The target is a carboxymuconolactone decarboxylase family protein from Alphaproteobacteria. Its site combines a loop rich in arginine and glycine with neighboring helices that present aromatic, aliphatic and charged side chains.

Target sequence: MARYREITLAEMTPDQRRVHDLIVAGRRGRFGGPFQLLIRAPEICEHAAKLGEHLRWGTSLPDRLSELAIVTTAQFWRAQYEWYAHAPLAEKAGVPAAAIEAIRRGDTPSFELKDEALVYRVCTDLFKTRRLSDTTFNEAVTTLGETGLTEVIAIIGYYTLIGNILNVFRVAVPEGTTPPFPE

The starting design is a 67-residue minibinder: DVEDELTEEFYAAIKREAPDFYQYLQDRGAPPRQIYQLLDEYMDENPDRLTAEERALFNRRLAYRSI

The two are predicted to dock like this:
């Protein structure tokens, strides 16, 4: 069962309302999802909203690579709502559907494109070993540049934060939707 | 841009599959950029009027924006 109640506009403090209004005015155009939880700490919520906006819409990465990193991160944490939201975006952005399904199952996906295989390996090496080998690091810089690698790492960390919020408060996929992961 | 394409697809689906919400938007002269905020308001105001199909469509499109 969920561990939170949605905070209504009438219930918001002045700081919560200010941050709510900033989020609605930004690229998202609405207040919801993980920000319903983060608003409990309005200063954290504000910084997370700004960082997330940049990571969604302001990086040097093609959406295909950003979304691949996001869904790989969501699977690692078994973050139901994060996967629910981003798996269709990943497919629309060009990540192969078979790869997305393999990731969901916890299987190793197959990629024909070298940049996809690299981004997936950066994610999984970080999760499995908490490091990148010299070989993977050098390949990542060659493929993505230092800026692109930094952006991938930031995406992994940000969506770990979001996934942890969603999992701790037990945010569910909508009623009538099959959860992507077992409990 | 993927998000622009999804918003265009959503607007077309609203006209076809969610006529009450389509009318809600038309009554307000709503530009596409306001659709998601107005959807939140519509769902809050009309909790008992949504079909299963409308609810699935709306929840999916709100999720794309929120995370």
């Amino acid at each position: 069962m969920a561990r939170y109640r949605e905070i209504t506009l009438a219930e918001m403090t002045p700081d919560q309302r200010r941050v709510h209004d900033l989020i609605v005015a930004g690229r998202r155009g609405r207040f919801g999802g993980p920000f319903q939880l983060l608003i409990r700490a309005p200063e954290i919520c504000e910084h997370a909203a700004k960082l997330g906006e940049h990571l969604r819409w302001g990086t040097s990465l093609p959406d295909r690579l950003s979304e691949l990193a996001i869904v790989t991160t969501a699977q690692f944490w078994r973050a139901q709502y994060e996967w629910y939201a981003h798996a269709p975006l990943a497919e629309k952005a060009g990540v192969p559907a078979a790869a997305i399904e393999a990731i969901r199952r916890g299987d190793t996906p197959s990629f024909e494109l070298k940049d996809e295989a690299l981004v997936y390996r950066v994610c999984t090496d970080l999760f499995k070993t908490r490091r990148l080998s010299d070989t993977t690091f050098n390949e990542a810089v060659t493929t993505l540049g230092e800026t692109g690698l930094t952006e991938v790492i930031a995406i992994i960390g940000y969506y770990t934060l979001i996934g942890n919020i969603l999992n701790v408060f037990r945010v569910a996929v909508p009623e009538g939707t099959t959860p992507p992961f077992p409990e | 841009d993927v998000e622009d394409e999804l918003t265009e697809e959503f607007y077309a689906a609203i006209k076809r599959e969610a006529p009450d919400f389509y009318q809600y938007l038309q009554d307000r002269g709503a530009p596409p950029r306001q659709i998601y905020q107005l959807l939140d308001e519509y769902m809050d105001e009309n909790p008992d009027r949504l079909t299963a199909e409308e609810r699935a469509l709306f929840n999916r499109r709100l999720a794309y924006r929120s995370i």

All structures and all gains or losses in binding are computed predictions, untested by measurement. Each variant is compared with its parent, the best design so far.

## Variant 1

The binder changes are D40->E, R60->Q and Y64->F. In the parent, D40 forms a salt bridge with target R30, R60 hydrogen-bonds to target Y84 and lies against P88, and Y64 covers target P88 and L89.

The variant is predicted to bind worse and is dropped. E40 keeps the bridge and F64 adds target A85, while Q60 loses P88 and the side-chain bond to Y84's backbone. That loss may contribute, though no change is isolated.

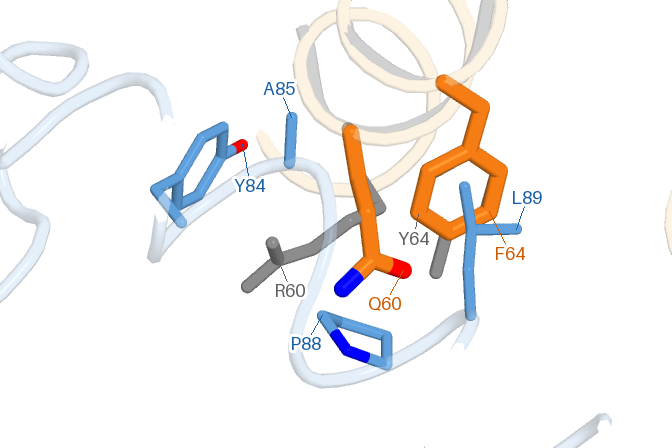
Y64->F and R60->Q near target Y84, A85, P88 and L89, with old side chains gray, new ones orange and target residues blue. Dashes in these pictures mark polar contacts in a single prediction; some don't hold up in repeat predictions, and the text doesn't count them.

## Variant 2

D40->Y and R60->I replace the binder's charged partners for target R30 and Y84.

This pair is predicted to bind worse. Y40 trades the salt bridge for a hydrogen bond to target E6. I60 still touches Y84, but its side chain cannot hydrogen-bond. The lost polar contacts probably outweigh the gains.

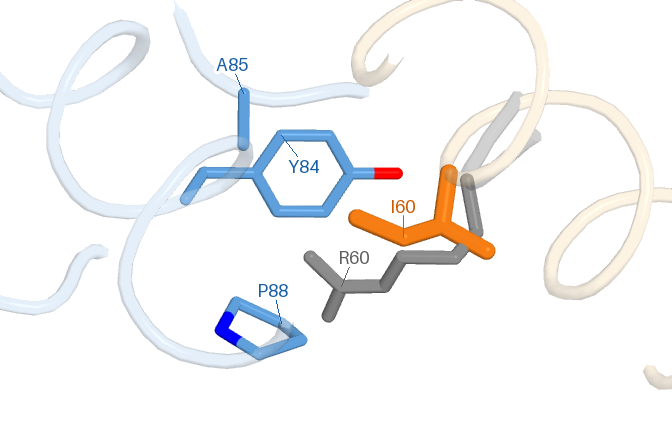
R60->I beside target Y84, A85 and P88.

## Variant 3

Y36->G and L62->P alter binder residues that rest against target R30, which L62 also hydrogen-bonds through its backbone.

The result is predicted to bind far worse, and it cannot be placed reliably on the target. Glycine and proline both destabilize helices, so the binder's third and fourth helices may lose their shape.

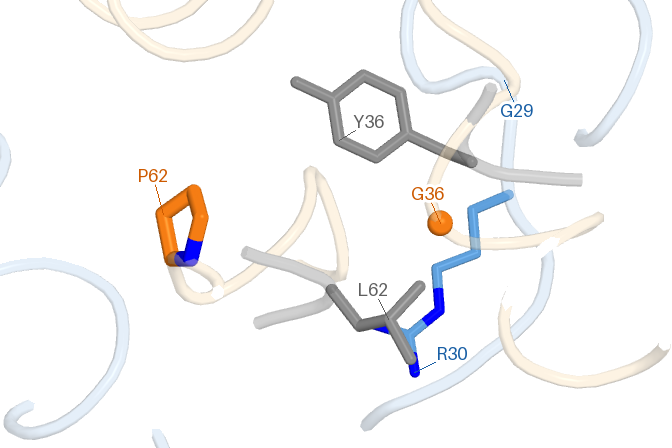
Y36->G and L62->P near target G29 and R30.

## Variant 4

The changes are Y64->M and I67->V. Binder Y64 lies on target P88 and L89. The terminal I67 nestles among target P34, Y81, E82, H86 and I162, with its backbone bonded to R56, H86 and Y159.

This variant is predicted to bind better and becomes the parent. Both new side chains reach target A85, and binder S66 gains a backbone bond to target R28, although V67 gives up I162 and the bonds to R56 and H86. Flexible methionine and smaller valine may together let the binder's end settle more comfortably.

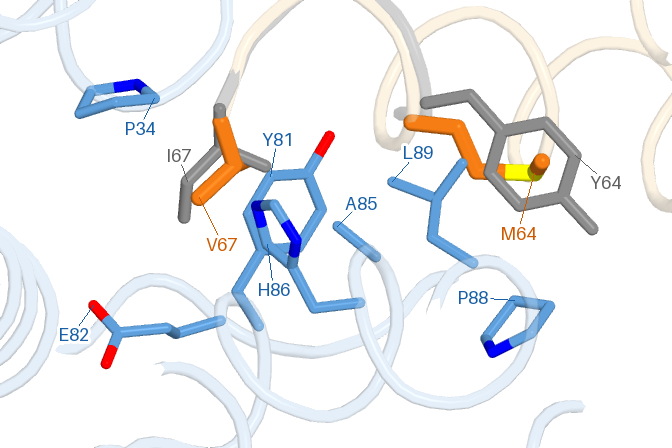
I67->V and Y64->M among target P34, Y81, A85, H86, P88 and L89.

## Variant 5

This variant combines E3->R, E9->R and R65->F. Binder E3 and E9 form salt bridges with target R56 and K92, respectively, and R65 hydrogen-bonds to the target backbone at R27 and R28.

It is predicted to bind much worse. R3 pairs with target E67 but sits near the positive R56, R9 leaves K92, and F65 lies against target W57 instead of holding the loop. Charge mismatch and lost hydrogen bonds are both plausible costs.

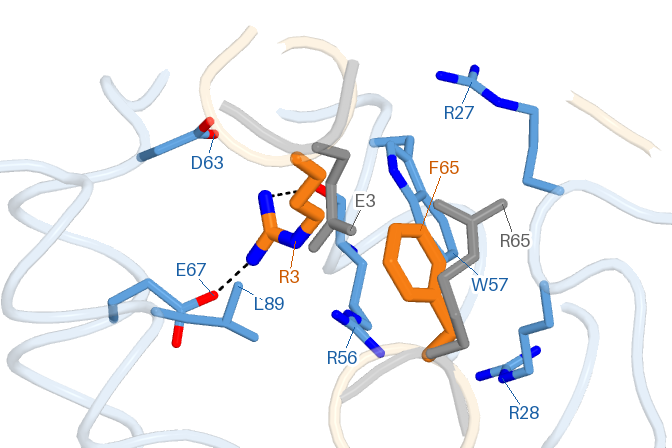
E3->R and R65->F near target R27, R28, R56, W57 and E67.

## Variant 6

A63->V and M64->N sit in the binder's last helix. A63 fits against target Y81, Y84 and A85, and M64 against A85, P88 and L89.

Together they are predicted to bind far worse. V63 keeps the same neighbors, but N64 loses A85 and P88. A short amide likely suits this nonpolar patch poorly, and branched valine may crowd its position.

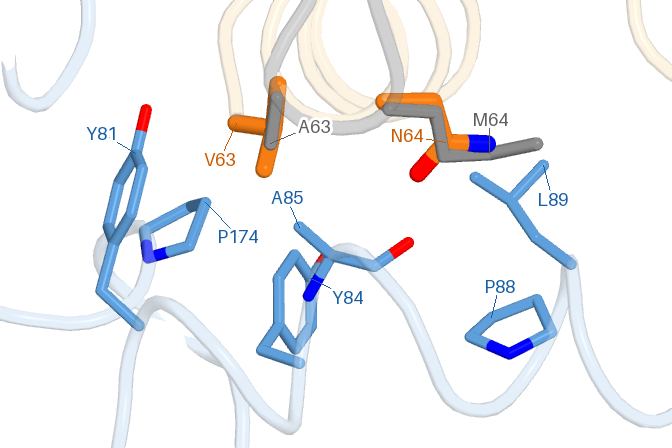
M64->N and A63->V against target Y81, Y84, A85, P88 and L89.

## Variant 7

The changes are D40->V and S66->Q. Binder D40 pairs with target R30, while S66 hydrogen-bonds to R30 and, through its backbone, to R28.

The variant is predicted to bind much worse. Those polar contacts disappear, leaving V40 against R30 and Q66 against target G32. Simple contact seems a poor substitute around these arginines.

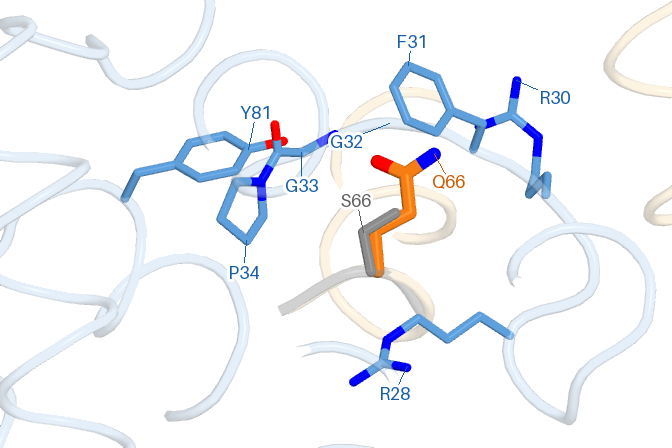
S66->Q beside target R28, R30 and G32.

## Variant 8

A63->K and S66->F replace small binder residues, the first facing target Y81, Y84 and A85, the second bonded to target R28 and R30.

This design is predicted to bind far worse. No dependable arrangement of the complex emerges, so crowding by the larger side chains is only a guess.

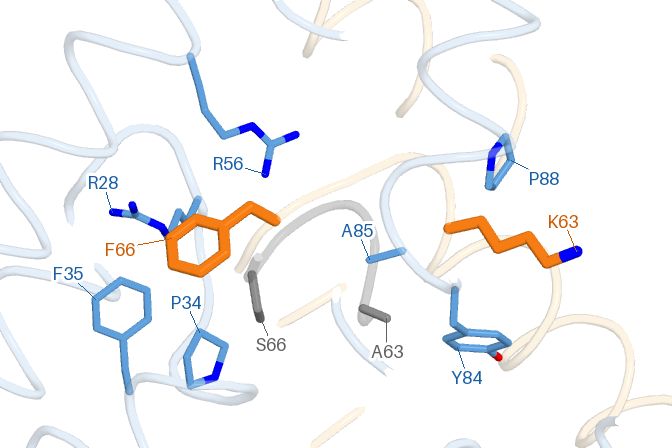
S66->F and A63->K, overlaid on the parent's pose, near target R28, P34, F35, R56, Y84 and A85.

## Variant 9

D40->Y and L62->W both face target R30, which forms a salt bridge with binder D40 and hydrogen-bonds to the backbone of L62.

With these changes, the design is predicted to bind much worse. Both rings touch R30, but the bridge and bond are gone, as are the bridges from binder D1 and E3. The added bulk may shift the whole binder.

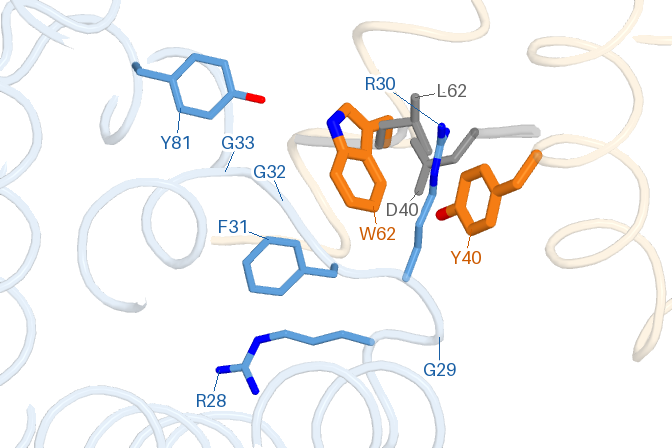
L62->W and D40->Y near target R28 through G33 and Y81.

## Variant 10

The changes are E3->S and R49->K. Binder E3 touches target W57 and pairs with R56, but also lies near the negative E67. Binder R49 sits in a loop without lasting target contact.

The variant is predicted to bind better, and both changes carry forward. S3 hydrogen-bonds to W57, and binder V2 gains a backbone bond to target D63. Relief of repulsion may repay the lost bridge, though a contribution from K49, still out of contact, cannot be excluded.

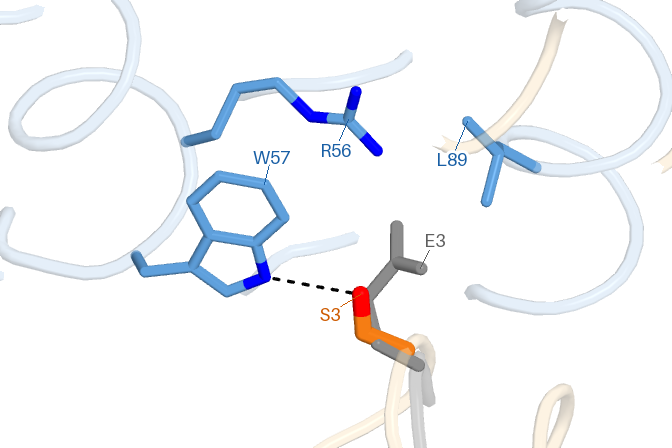
E3->S near target R56, W57 and L89.

## Variant 11

V2->E accompanies S66->Q. Binder V2 rests on target D63, K92 and A93, while S66 contacts target R28, R30 and G32.

This pair is predicted to bind worse. Q66 keeps and extends the loop contacts, but E2 disengages and binder L62 loses its bond to target R30. An acid beside D63 is probably unwelcome, and glutamine may nudge the last helix.

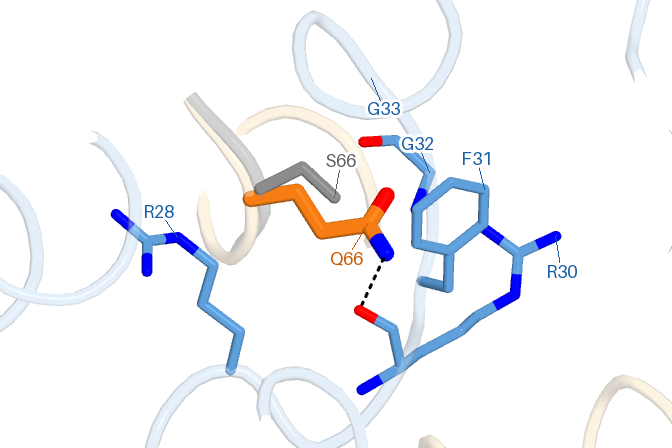
S66->Q alongside target R28 and R30 through G33.

## Variant 12

The changes are E9->W and R65->E. Binder E9 pairs with target K92, and R65 bonds to the backbone of target R27 and R28.

The result is predicted to bind far worse. W9 finds no stable partner, and E65 only grazes the site. Despite the nearby arginines, glutamate likely cannot stand in for a side chain that donates hydrogen bonds to backbone carbonyls.

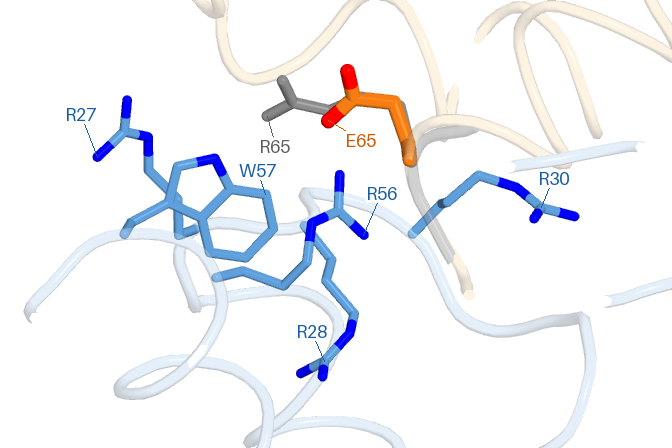
R65->E among target R27, R28, R30, R56 and W57.

## Variant 13

R65->D and S66->W alter adjacent binder residues that together hydrogen-bond to target R27, R28 and R30.

This variant is predicted to bind much worse. W66 spreads along target R30 through G33, while D65 makes only glancing contact. The ring's surface apparently cannot replace the lost bonds.

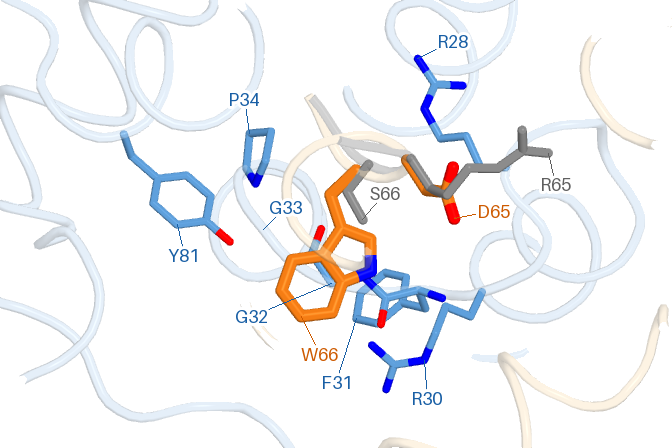
S66->W and R65->D near target R28 and R30 through P34.

## Variant 14

L6->V and L50->V shorten two binder leucines. L6 touches target L89 and K92, whereas L50 has no regular target partner.

The variant is predicted to bind about as well as the parent, which is retained. V6 only brushes its neighbors and V50 stays uninvolved, suggesting that close packing at position 6 is dispensable.

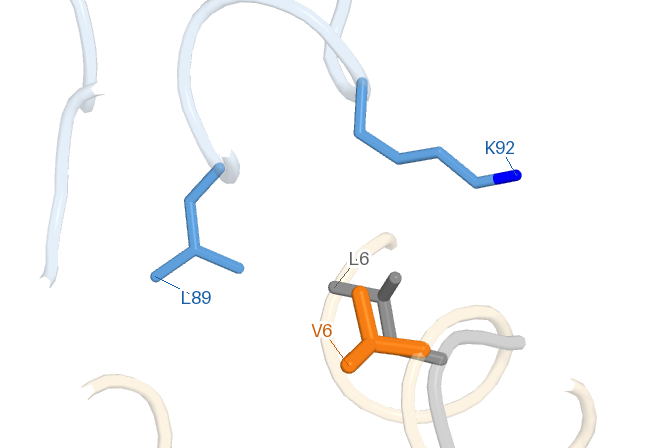
L6->V beside target L89 and K92.

## Variant 15

The changes are D1->S, L6->V and R60->Q. Binder D1 pairs with target R27 but lies near the negative D63. L6 touches target L89 and K92, and R60 bonds to target Y84.

This combination is predicted to bind better and becomes the parent. S1 hydrogen-bonds to target W57, and binder D4 takes over the R27 bridge. V6 makes little contact, while Q60 stays on Y84, bonded through its own backbone only. Removing repulsion at position 1 is a plausible reason, but that change is not tested alone.

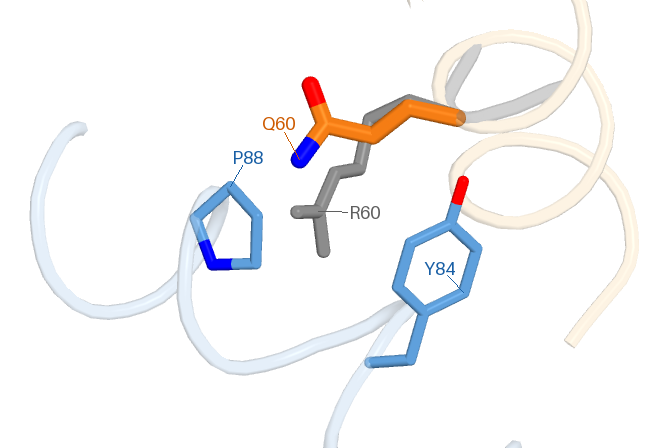
R60->Q next to target Y84 and P88.

## Variant 16

Y36->Q comes with V67->N. Binder Y36 leans on target R30, and V67 occupies the pocket formed by target P34, Y81, E82, A85 and H86.

The design is predicted to bind far worse. Q36 leaves R30, and N67 loses Y81 and E82 despite gaining a backbone bond to H86. Reduced packing at both positions is the likely cost.

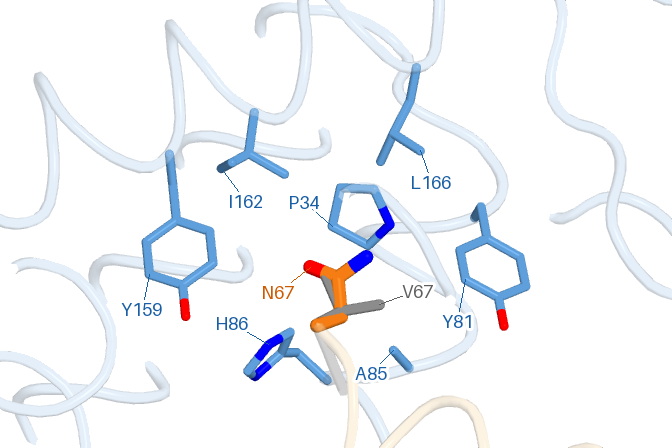
V67->N among target P34, Y81, A85, H86 and Y159.

## Variant 17

The changes are A63->T and S66->Y. Binder A63 sits against target Y81, Y84 and A85, and S66 bonds to target R28 and R30.

This pair is predicted to bind much worse. T63 adds a hydrogen bond to Y81, and Y66 reaches target G32 and G33. However, binder Q60 and L62 lose their backbone bonds to the target, suggesting that the larger residues displace the helix.

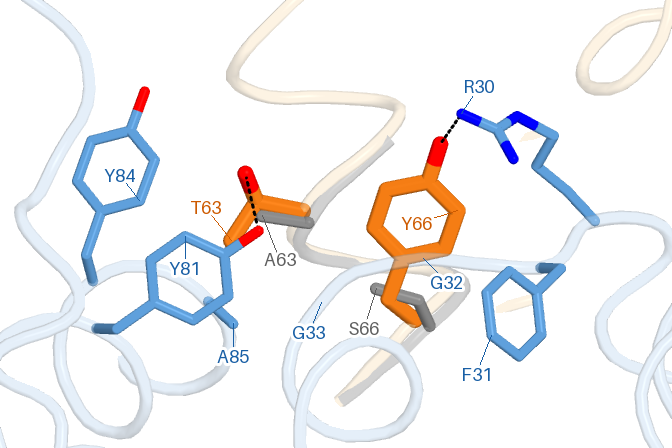
S66->Y and A63->T near target R30 through G33, Y81, Y84 and A85.

## Variant 18

This variant combines S3->G, R33->T and S66->W. Binder S3 grazes target R56, W57 and L89, R33 brushes target G29, and S66 bonds to target R28 and R30.

It is predicted to bind far worse. G3 makes faint contact and T33 none that lasts. W66 covers target R30 through G33, but binder Q37 and L62 lose their backbone bonds to that loop. Tryptophan may wedge the partners apart, and glycine may loosen the first helix.

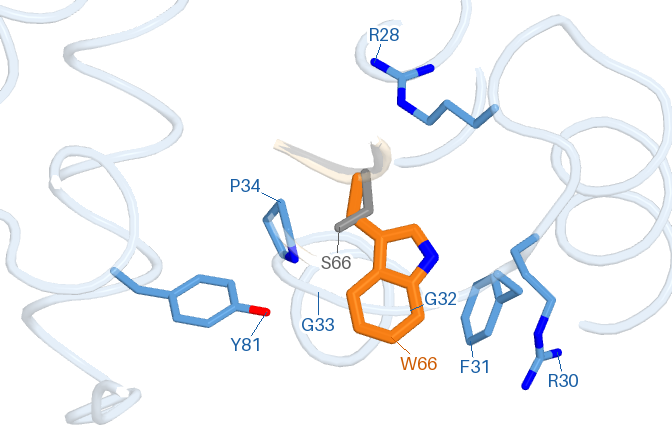
S66->W beside target R28, R30 through P34, and Y81.

## The resulting design

The best design overall is variant 15: SVSDEVTEEFYAAIKREAPDFYQYLQDRGAPPRQIYQLLDEYMDENPDKLTAEERALFNQRLAMRSV

It carries D1->S, E3->S, L6->V, R49->K, R60->Q, Y64->M and I67->V. It is predicted to bind far better than the start, with a confidently modelled interface.

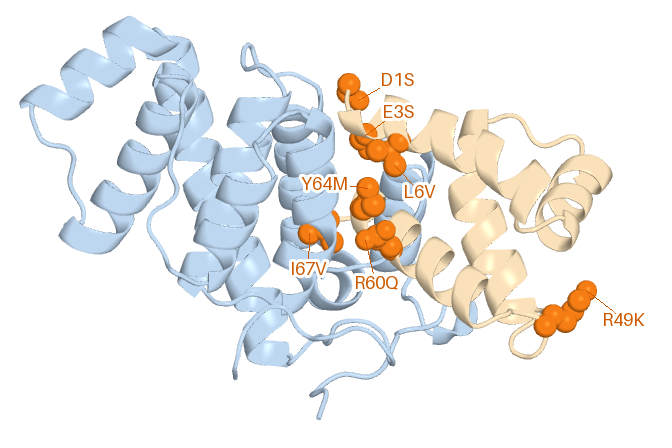
The whole final complex, with the target pale blue, the binder pale orange and side chains that differ from the start as orange spheres.

## What the predictions favor

Because changes come in groups, preferences at single positions are inferences. The binder's last helix and terminus carry most of the interface. The predictions favor a small alanine at 63, a flexible nonpolar methionine at 64 and a compact valine at 67, all against the target surface from Y81 to L89. Facing the target loop, they favor arginine at 65 as a hydrogen-bond donor and a small serine at 66. Target R30 is best served by binder Y36, L62 and an acid at 40.

At the binder's N-terminus, the favored pattern is small neutral polar residues at 1 and 3, near target W57, D63 and E67. A nonpolar residue sits at 2, and acids at 4 and 9 pair with target R27 and K92.

The predictions argue against enlarging binder positions 63 or 66, placing asparagine at 64 or 67, removing the charge at 9, 40 or 65, and putting glycine or proline in the contacting helices. Extra contacts from a bulky side chain do not appear to repay the loss of existing backbone hydrogen bonds.